A binder for PurS, a subunit of phosphoribosylformylglycinamidine synthase, faces a problem of mixed chemistry. The site combines nonpolar side chains, exposed backbone and charges of both signs, much of it on loops. Covering nonpolar surface releases ordered water, but covering a polar group costs energy unless the binder replaces the hydrogen bonds that water supplied.

Target sequence: MGRIVVEVMPKPEILDPQGKAVLGSLPRLGFDQFTAVRQGRRFELSVEGPVTQEHLDAARQAADTLLSNPIIEDVVSITAEEA

Starting minibinder, 74 residues: SLEEVEAARKAAEDALAAYKELKERGASREEIDEQLIVLYEAFREFSDLSRINGLEGYSKELIKIFVEEMKASQ

The predicted pose of the binder on its target:
Amino acid sequence: MGRIVVEVMPKPEILDPQGKAVLGSLPRLGFDQFTAVRQGRRFELSVEGPVTQEHLDAARQAADTLLSNPIIEDVVSITAEEA
Amino acid sequence: SLEEVEAARKAAEDALAAYKELKERGASREEIDEQLIVLYEAFREFSDLSRINGLEGYSKELIKIFVEEMKASQ
């Protein structure tokens, strides 16, 4: 069985509130060496059989329209994998 | 549907107003961070639903305000 992994990150110029909150909490837990945290989303799209170009085209379209918001986020990776 | 877009708009407006109130009264860093998470997700949903429903014109001004806020808050 194949799958396609799509990774989405907030655009560099857009504040990432989840990353900001995590960064702010790290010193209280004893982690004070990190200067930034950015949090993204990972989607795993499963398919029957090996990943085809038709699957990849559909994944690109889904990533651009549904899995990411193109105003505030970038699709940073789309990768075919064998499961 | 238009109903889902309108509900998402209200949630986004409420979240923005709550964020501005926290900033105005000098709320703690933790309170502001928690509200920023709510605000981001509300606007992301509003933006997504507006686009899916062909209502980008309806949402454009409010989304522009949010984007400018997120850039300024870096």
């Amino acid at each position: 069985m194949g799958r396609i992994v799509v990774e989405v990150m907030p655009k560099p110029e857009i504040l990432d509130p989840q990353g900001k909150a995590v960064l702010g909490s790290l010193p209280r837990l004893g982690f004070d060496q990190f200067t930034a945290v950015r949090q993204g989303r990972r989607f795993e799209l499963s398919v029957e059989g090996p990943v085809t170009q038709e699957h990849l085209d559909a994944a690109r379209q889904a990533a651009d329209t549904l899995l990411s918001n193109p105003i505030i986020e970038d699709v940073v990776s789309i990768t075919a994998e064998e499961a | 549907s238009l109903e889902e877009v309108e509900a998402a708009r209200k949630a986004a407006e409420d979240a923005l107003a709550a964020y501005k109130e926290l900033k105005e009264r000098g709320a703690s860093r933790e309170e502001i961070d928690e509200q920023l998470i709510v605000l981001y997700e509300a606007f992301r949903e509003f933006s997504d639903l507006s686009r899916i429903n062909g209502l980008e014109g309806y949402s454009k001004e409010l989304i522009k305000i949010f984007v400018e806020e997120m850039k300024a808050s870096q």

The binder's second helix runs past the target's Pro17, Arg41 and Asn69, while its third helix and tail lie against the loops bearing Ile14, Leu15, Ile71 and Ile72. All structures here are models, and every effect on binding is computed from them, not measured. Each trial mutates the reference, meaning the best design so far, and is compared with it.

## Trial 1: Asp33Tyr

Asp33, on the binder's second helix, forms a salt bridge with the target's Lys20. With tyrosine in its place, the design is predicted to bind worse. The ring rests against Lys20 but carries no charge, which suggests that contact with the lysine is a poor substitute for pairing with it. The starting design remains the reference.

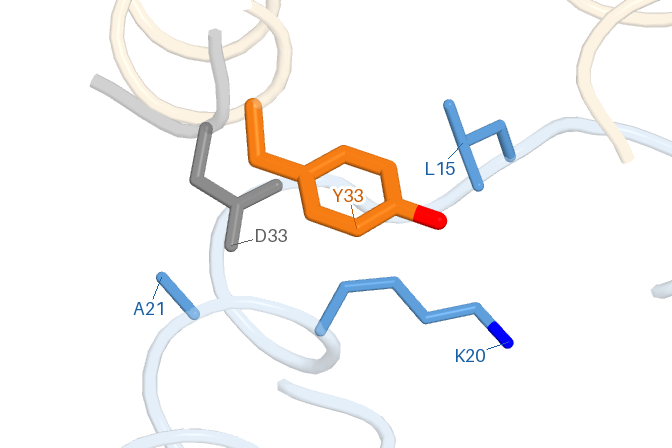
Asp33Tyr near Leu15, Lys20 and Ala21, with the old side chain in gray, the new one in orange and target residues in blue. Dashes in these pictures mark polar contacts in a single prediction; a bond that most other predictions lack is treated as absent in the text.

## Trial 2: Glu30Tyr and Gln74Trp

Glu30, on the second helix, pairs with the target's Arg28. Gln74, the binder's last residue, hydrogen bonds to the backbone of target Pro12 and Glu13 and packs against Glu13, Ile14 and Leu15. Changing both is computed to be unfavorable, and neither mutation is kept.

Tyr30 finds no lasting partner, while Trp74 gives up the Glu13 hydrogen bond and the Ile14 contact. Either loss of polar pairing could be responsible.

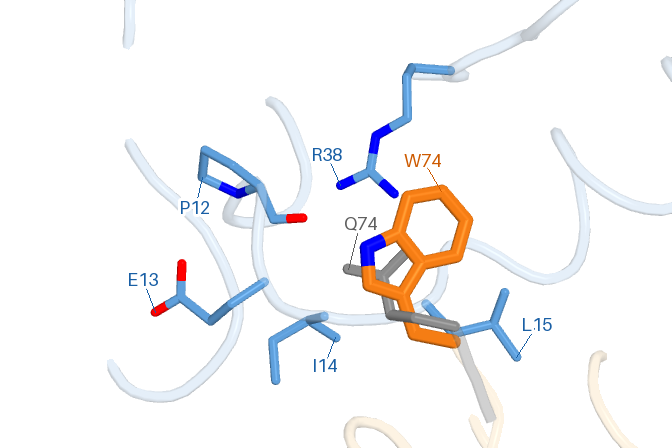
Gln74Trp beside target residues Pro12, Glu13, Ile14, Leu15 and Arg38.

## Trial 3: Val67Ala

Val67, on the third helix, only grazes the target's Ile14, Ile71 and Ile72. The alanine variant is predicted to bind better and becomes the reference.

Alanine is just as peripheral, and the changes appear elsewhere. Binder Asp48 takes over from Glu41 in pairing with target Arg41, binder Arg51 adds contacts with Thr65 and Ser68, and binder Tyr40 and Arg44 leave Ile72. A smaller side chain may let the helices settle differently, and alanine also suits a helix better than β-branched valine.

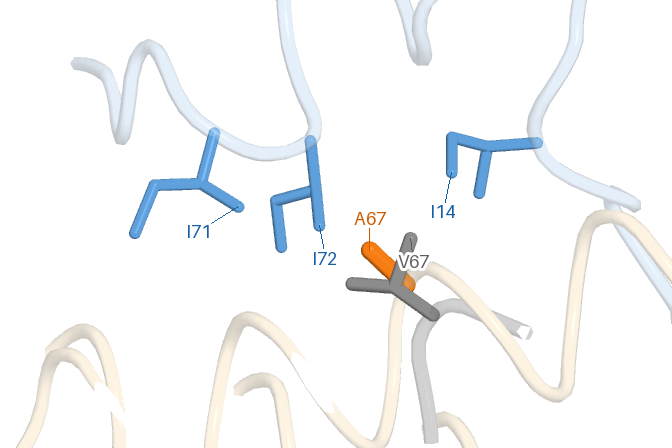
Val67Ala facing the target's Ile14, Ile71 and Ile72.

## Trial 4: Arg51Leu

Arg51, on the second helix, hydrogen bonds to the backbone of target Asp64, Thr65 and Ser68 and lies against Thr65, Ser68 and Asn69. Substituting leucine is computed to be favorable, so it joins Ala67 in the reference.

Leu51 packs against the target's Leu66 and Asn69. A close nonpolar fit is apparently worth more here than the hydrogen bonds of arginine, which must shed water and fix a long, flexible chain to make them.

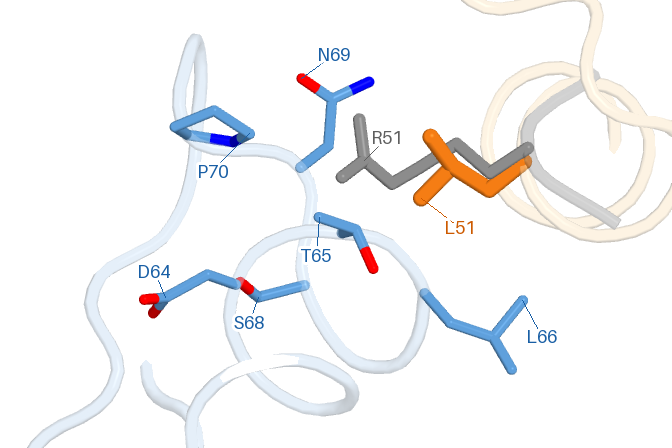
Arg51Leu along the target segment from Asp64 to Pro70, including Leu66 and Asn69.

## Trial 5: Ala67Val

The binder's Ala67 sits at the edge of contact with the target's Ile14, Ile71 and Ile72. Restoring valine, now with Leu51 present, gives a design predicted to bind worse. Alanine stays.

Valine does pack against Ile14 and Ile71, and binder Ile63 reaches Ile72. However, the binder's Phe66 loses Ile72, its Lys71 loses Ile14, and its Arg44 stops packing on Arg41. The added bulk seems to make contacts at its neighbors' expense.

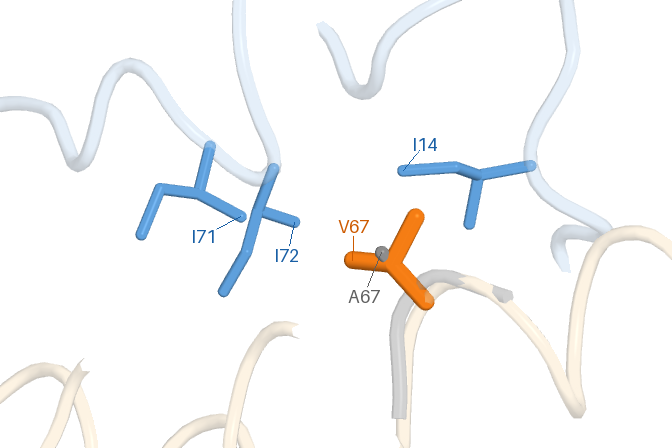
Ala67Val with target residues Ile14, Ile71 and Ile72.

## Trial 6: Ile37Val

Ile37, on the second helix, rests on the target's Pro17. Shortening it to valine leaves predicted binding about the same. Valine still reaches the proline, so the extra carbon of isoleucine probably contributes little. The reference keeps Ile37.

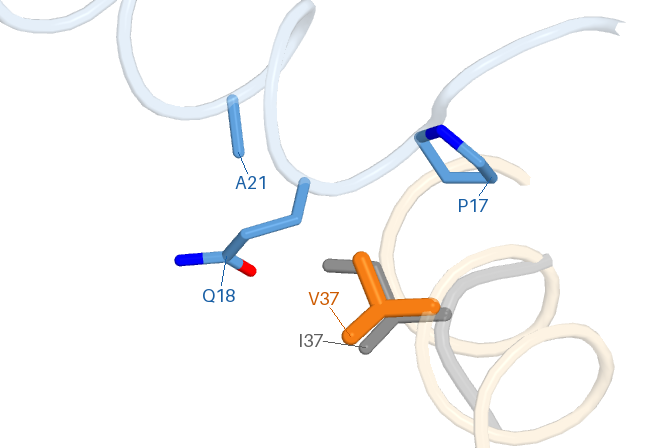
Ile37Val next to the target's Pro17, Gln18 and Ala21.

## Trial 7: Leu51Phe and Ile63Val

Leu51 lies against target Leu66 and Asn69, and Ile63, on the third helix, against target Ile71. The double mutant is predicted to bind far worse and is set aside.

No reliable bound arrangement emerges, so its contacts cannot be interpreted. The rigid ring may be too large for the leucine's place, but the shortening at position 63 could share the blame.

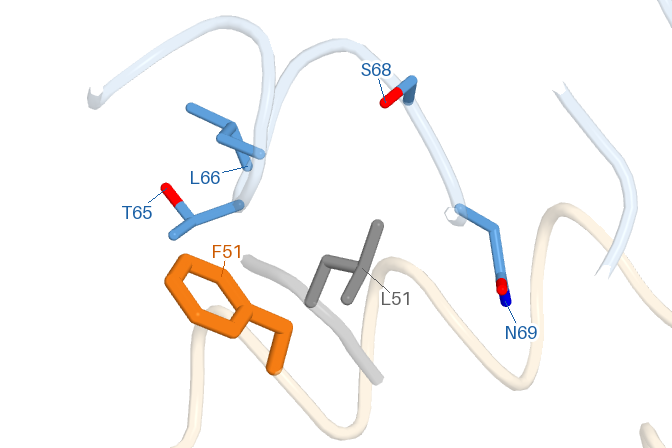
Leu51Phe with the target's Thr65, Leu66, Ser68 and Asn69.

## Trial 8: Tyr40Leu and Arg44Met

These residues lie a turn apart on the second helix. Tyr40 covers target Pro17, while Arg44 forms a salt bridge with target Glu73 and packs against target Arg41 despite their like charges. Replacing the pair is computed to be strongly unfavorable, and the reference stands.

Leu40 touches Pro17 and Gln18, and both Met44 and binder Ile63 reach Ile72. These nonpolar contacts apparently cannot make up for the lost salt bridge, the lost aromatic ring, or both.

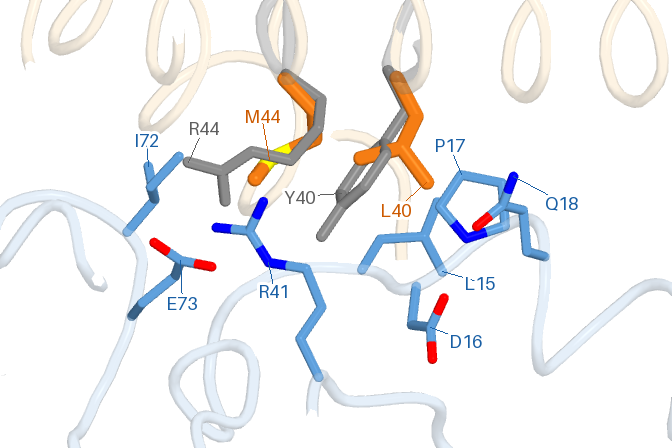
Tyr40Leu and Arg44Met among target residues including Pro17, Gln18, Arg41, Ile72 and Glu73.

## Trial 9: Ile52Phe

Ile52, on the second helix, just brushes the target's Leu66. Phenylalanine here is computed to be roughly neutral and is not adopted. The ring does pack against Leu66, but a contact at the rim of the interface may bury too little surface to matter.

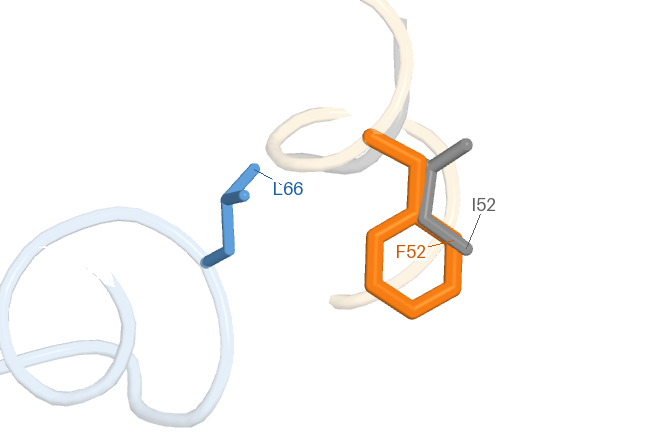
Ile52Phe beside the target's Leu66.

## Trial 10: Met70Phe and Gln74Leu

Met70, on the third helix, spans the target's Ile14, Leu15 and Pro17. Gln74 hydrogen bonds to the backbone of target Pro12 and Glu13 and touches Leu15. With both replaced, the design is predicted to bind much worse, so neither change carries forward.

Phe70 misses Ile14, Leu74 packs on Glu13 and Leu15 without either hydrogen bond, and binder Leu36 loses Leu15. The loop may need methionine's flexibility, glutamine's polarity, or the two together.

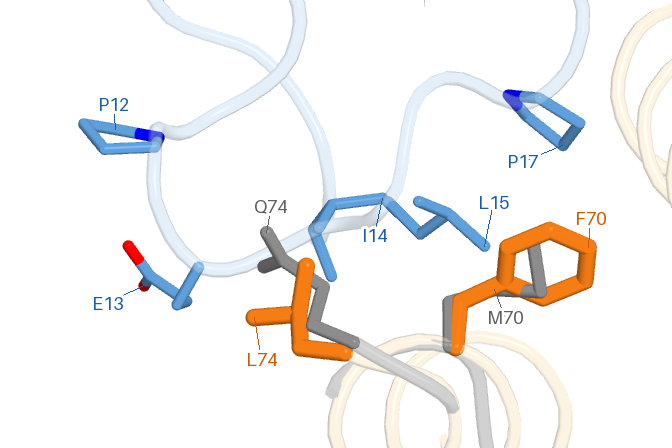
Met70Phe and Gln74Leu against the target's Pro12, Glu13, Ile14, Leu15 and Pro17.

## Trial 11: Asp48Tyr

Asp48, on the second helix, holds a salt bridge to the target's Arg41. Tyrosine at this position is computed to be highly unfavorable and is discarded. It makes no steady contact with the target, and although binder Ile52 now packs on Leu66, the loss of the charge pair probably dominates.

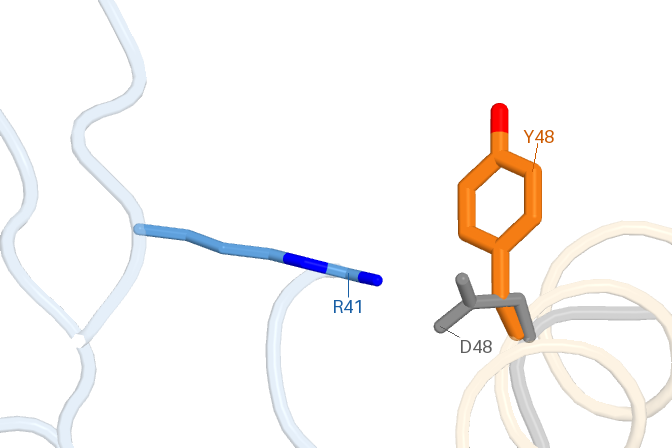
Asp48Tyr near the target's Arg41.

## Trial 12: Leu51Gly

Glycine removes the side chain with which the binder's Leu51 packs against target Leu66 and Asn69. This variant is predicted to bind far worse, and leucine is retained.

Gly51 scarcely reaches Thr65 and Leu66, and the binder shifts. Its Tyr40 gains contacts with Ile72 and Glu73 and its Asp33 packs on Lys20, but its Ser47 loses a hydrogen bond to Asn69, Leu36 leaves Leu15, and Lys64 leaves Ile71. Leucine thus seems to hold the wider interface in register. Glycine may also loosen the helix.

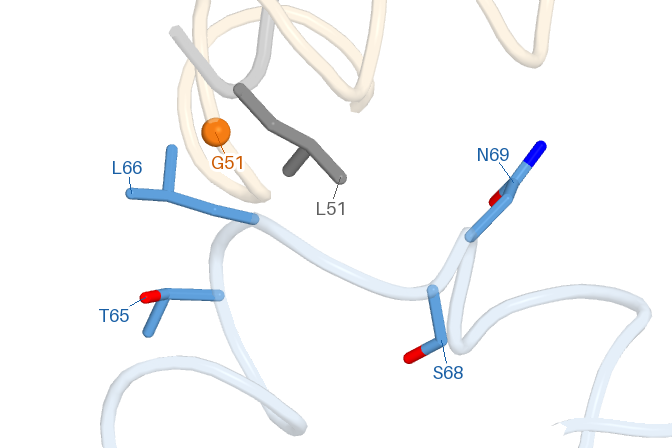
Leu51Gly opposite target residues Thr65, Leu66, Ser68 and Asn69.

## Trial 13: Ile52Leu and Ile63Val

The binder's Ile52 makes only glancing contact with target Leu66, whereas its Ile63 packs against target Ile71. Together these conservative mutations are computed to be unfavorable, leaving the reference unchanged.

Leu52 now packs on Leu66, and Val63 touches both Ile71 and Ile72, so the contacts do not explain the result. Ile63Val also appears in trial 7, but is never tested alone.

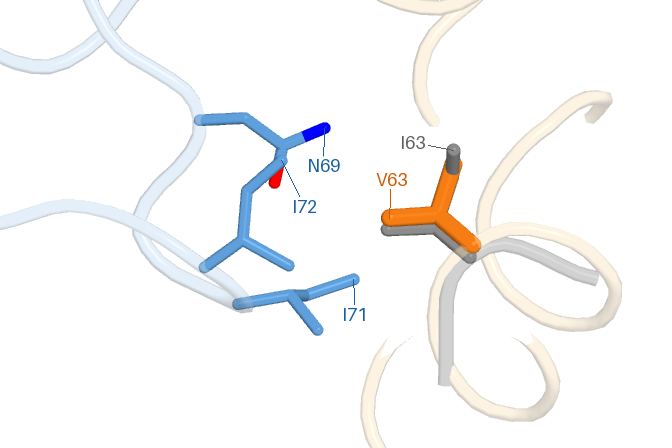
Ile63Val beside the target's Asn69, Ile71 and Ile72.

## Trial 14: Asp48Glu

Glutamate lengthens the binder's Asp48, the partner of target Arg41, by one methylene group. The design is predicted to bind worse, and aspartate stays. Since the salt bridge survives, charge alone is evidently not enough. The longer chain may pair with poorer geometry or lose more freedom on binding.

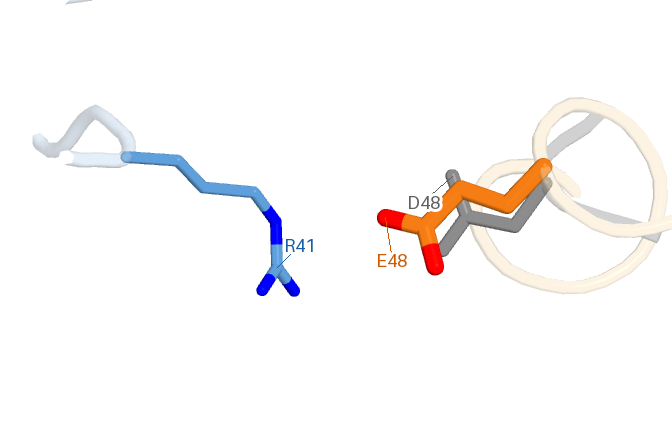
Asp48Glu with the target's Arg41.

## Trial 15: Met70Ser

The binder's Met70 covers the target's Ile14, Leu15 and Pro17, and this time it is changed alone. Serine is computed to be severely unfavorable and is not kept.

The model gives no trustworthy placement for this variant. A short, polar side chain would leave those nonpolar residues uncovered, which suggests that methionine anchors this end of the interface.

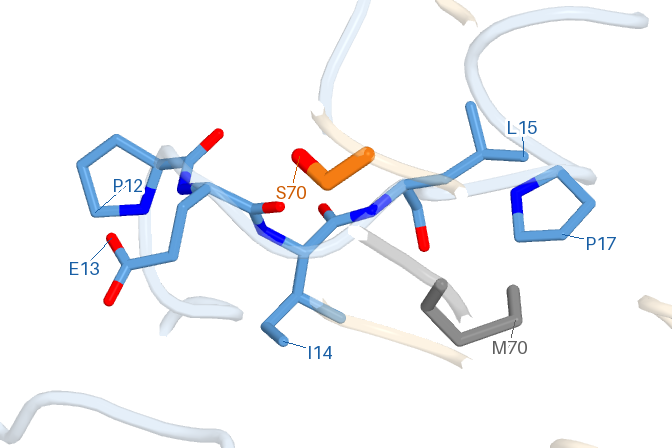
Met70Ser, with the variant overlaid on the reference's pose, near target Pro12, Glu13, Ile14, Leu15 and Pro17.

## Trial 16: Leu51Val

Valine offers a shorter nonpolar side chain where the binder's Leu51 meets target Leu66 and Asn69. Worse binding is predicted, so the reference holds. Val51 keeps Leu66 but falls short of Asn69, implying that reach matters as well as hydrophobicity.

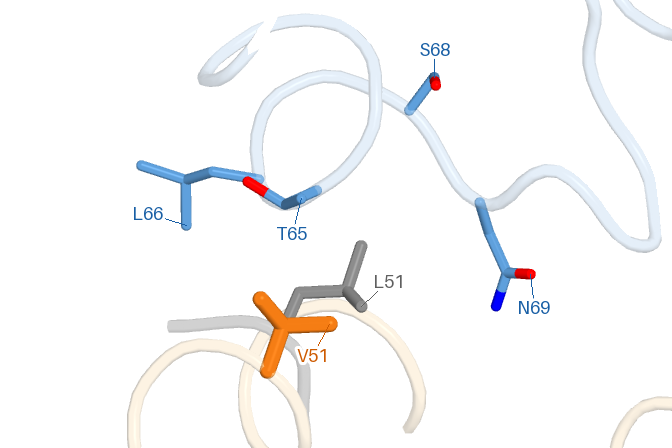
Leu51Val near the target's Thr65, Leu66, Ser68 and Asn69.

## Trial 17: Leu36Ala and Ser73Ala

Leu36, on the second helix, packs against target Leu15 and Pro17. Ser73, at the end of the third helix, hardly touches Leu15. The double alanine variant is predicted to bind better and becomes the reference.

Ala36 keeps only Pro17, while Ala73 packs on Leu15. Binder Met70 leaves Pro17 but gains a backbone-to-backbone hydrogen bond with Leu15, and binder Gln74 loses its Glu13 hydrogen bond and Leu15 contact. The target loop may sit more snugly with less bulk on one side and a nonpolar methyl on the other, though the two contributions cannot be separated.

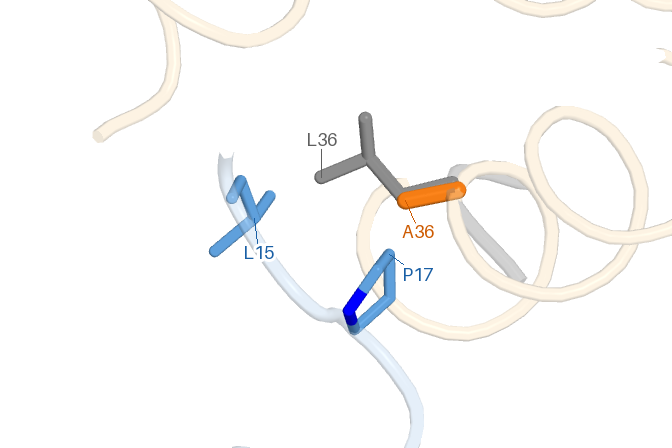
Leu36Ala beside the target's Leu15 and Pro17.

## Trial 18: Asp48Arg

Arginine reverses the charge with which the binder's Asp48 pairs with target Arg41. The mutation is computed to be very unfavorable and is dropped.

Arg48 lies against target Leu66 instead, and binder Leu51 loses Asn69. New contacts from the binder's Asp33, Ile37 and Tyr40 to Lys20, Gln18 and Ile72, respectively, do not compensate. The likely cause is the exchange of an attraction for a repulsion.

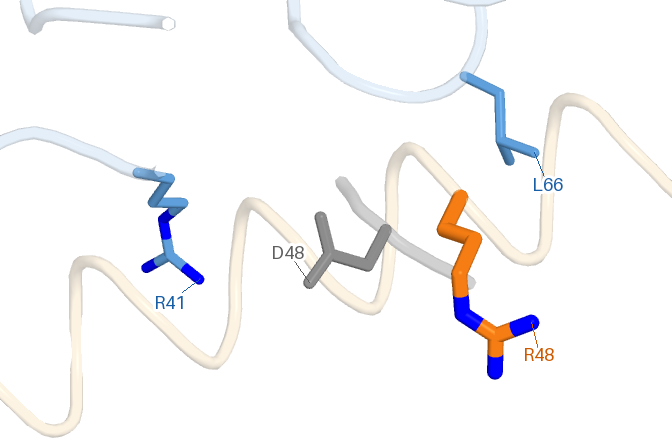
Asp48Arg with target residues Arg41 and Leu66.

## Trial 19: Leu51Pro

Proline replaces the binder's Leu51, which packs on target Leu66 and Asn69. The resulting design is predicted to bind worse, and the reference is retained.

Pro51 only skims Thr65 and Leu66. Binder Ile52 now touches target Thr65 and Pro70 and makes a backbone hydrogen bond with Thr65, perhaps offsetting part of the loss. Proline lacks leucine's reach and may also distort the helix.

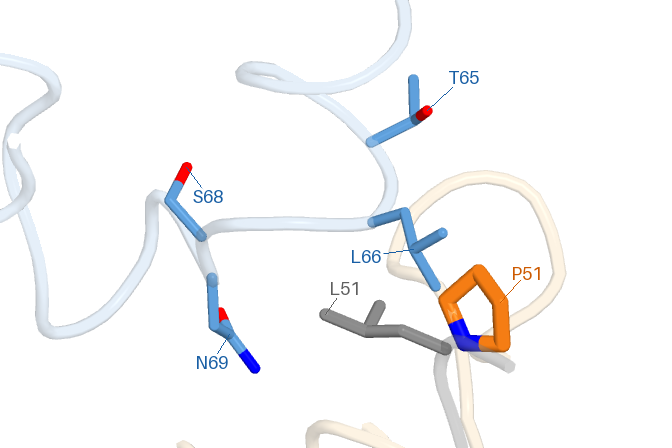
Leu51Pro facing the target's Thr65, Leu66, Ser68 and Asn69.

## What the target asks of a binder

The best design is the reference from trial 17. It carries Leu36Ala, Arg51Leu, Val67Ala and Ser73Ala, has a confidently modelled interface, and is predicted to bind far better than the starting design.

Final sequence: SLEEVEAARKAAEDALAAYKELKERGASREEIDEQAIVLYEAFREFSDLSLINGLEGYSKELIKIFAEEMKAAQ

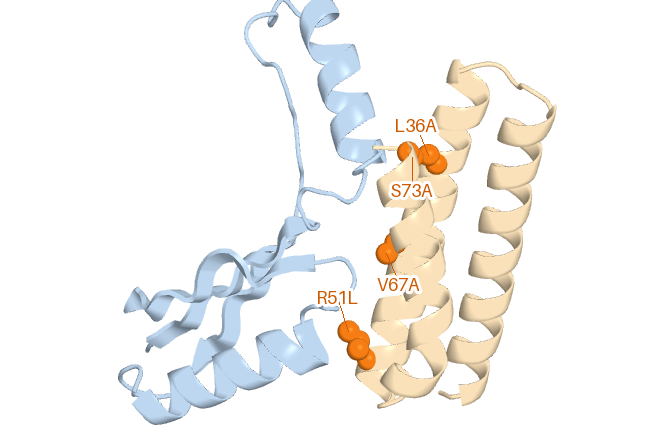
The final complex, with the target in pale blue, the binder in pale orange and the side chains that differ from the start as orange spheres.

The predictions favor two well-fitted nonpolar anchors on the binder: leucine at 51 against target Leu66 and Asn69, and methionine at 70 against Ile14 and Leu15. Around them, binder Ile37 and Tyr40 cover Pro17, Ile63 and Lys64 meet Ile71, and Phe66 meets Ile72. Small side chains are favored nearby, with alanine at 67 and, as a pair, at 36 and 73.

They also favor matching the target's charges, with aspartate at binder position 33 for Lys20 and specifically aspartate at 48 for Arg41. Binder Arg44 pairs with Glu73, Ser47 hydrogen bonds to Asn69, and Gln74 to the Pro12 backbone, although none of these is tested alone.

The changes to avoid, by these predictions, are trading salt bridges for aromatic rings, placing a positive charge at 48, shrinking either anchor and crowding position 67. Valine at 37 and phenylalanine at 52 make little computed difference. On this surface, the fit of a side chain appears to count for more than how much of the target it touches.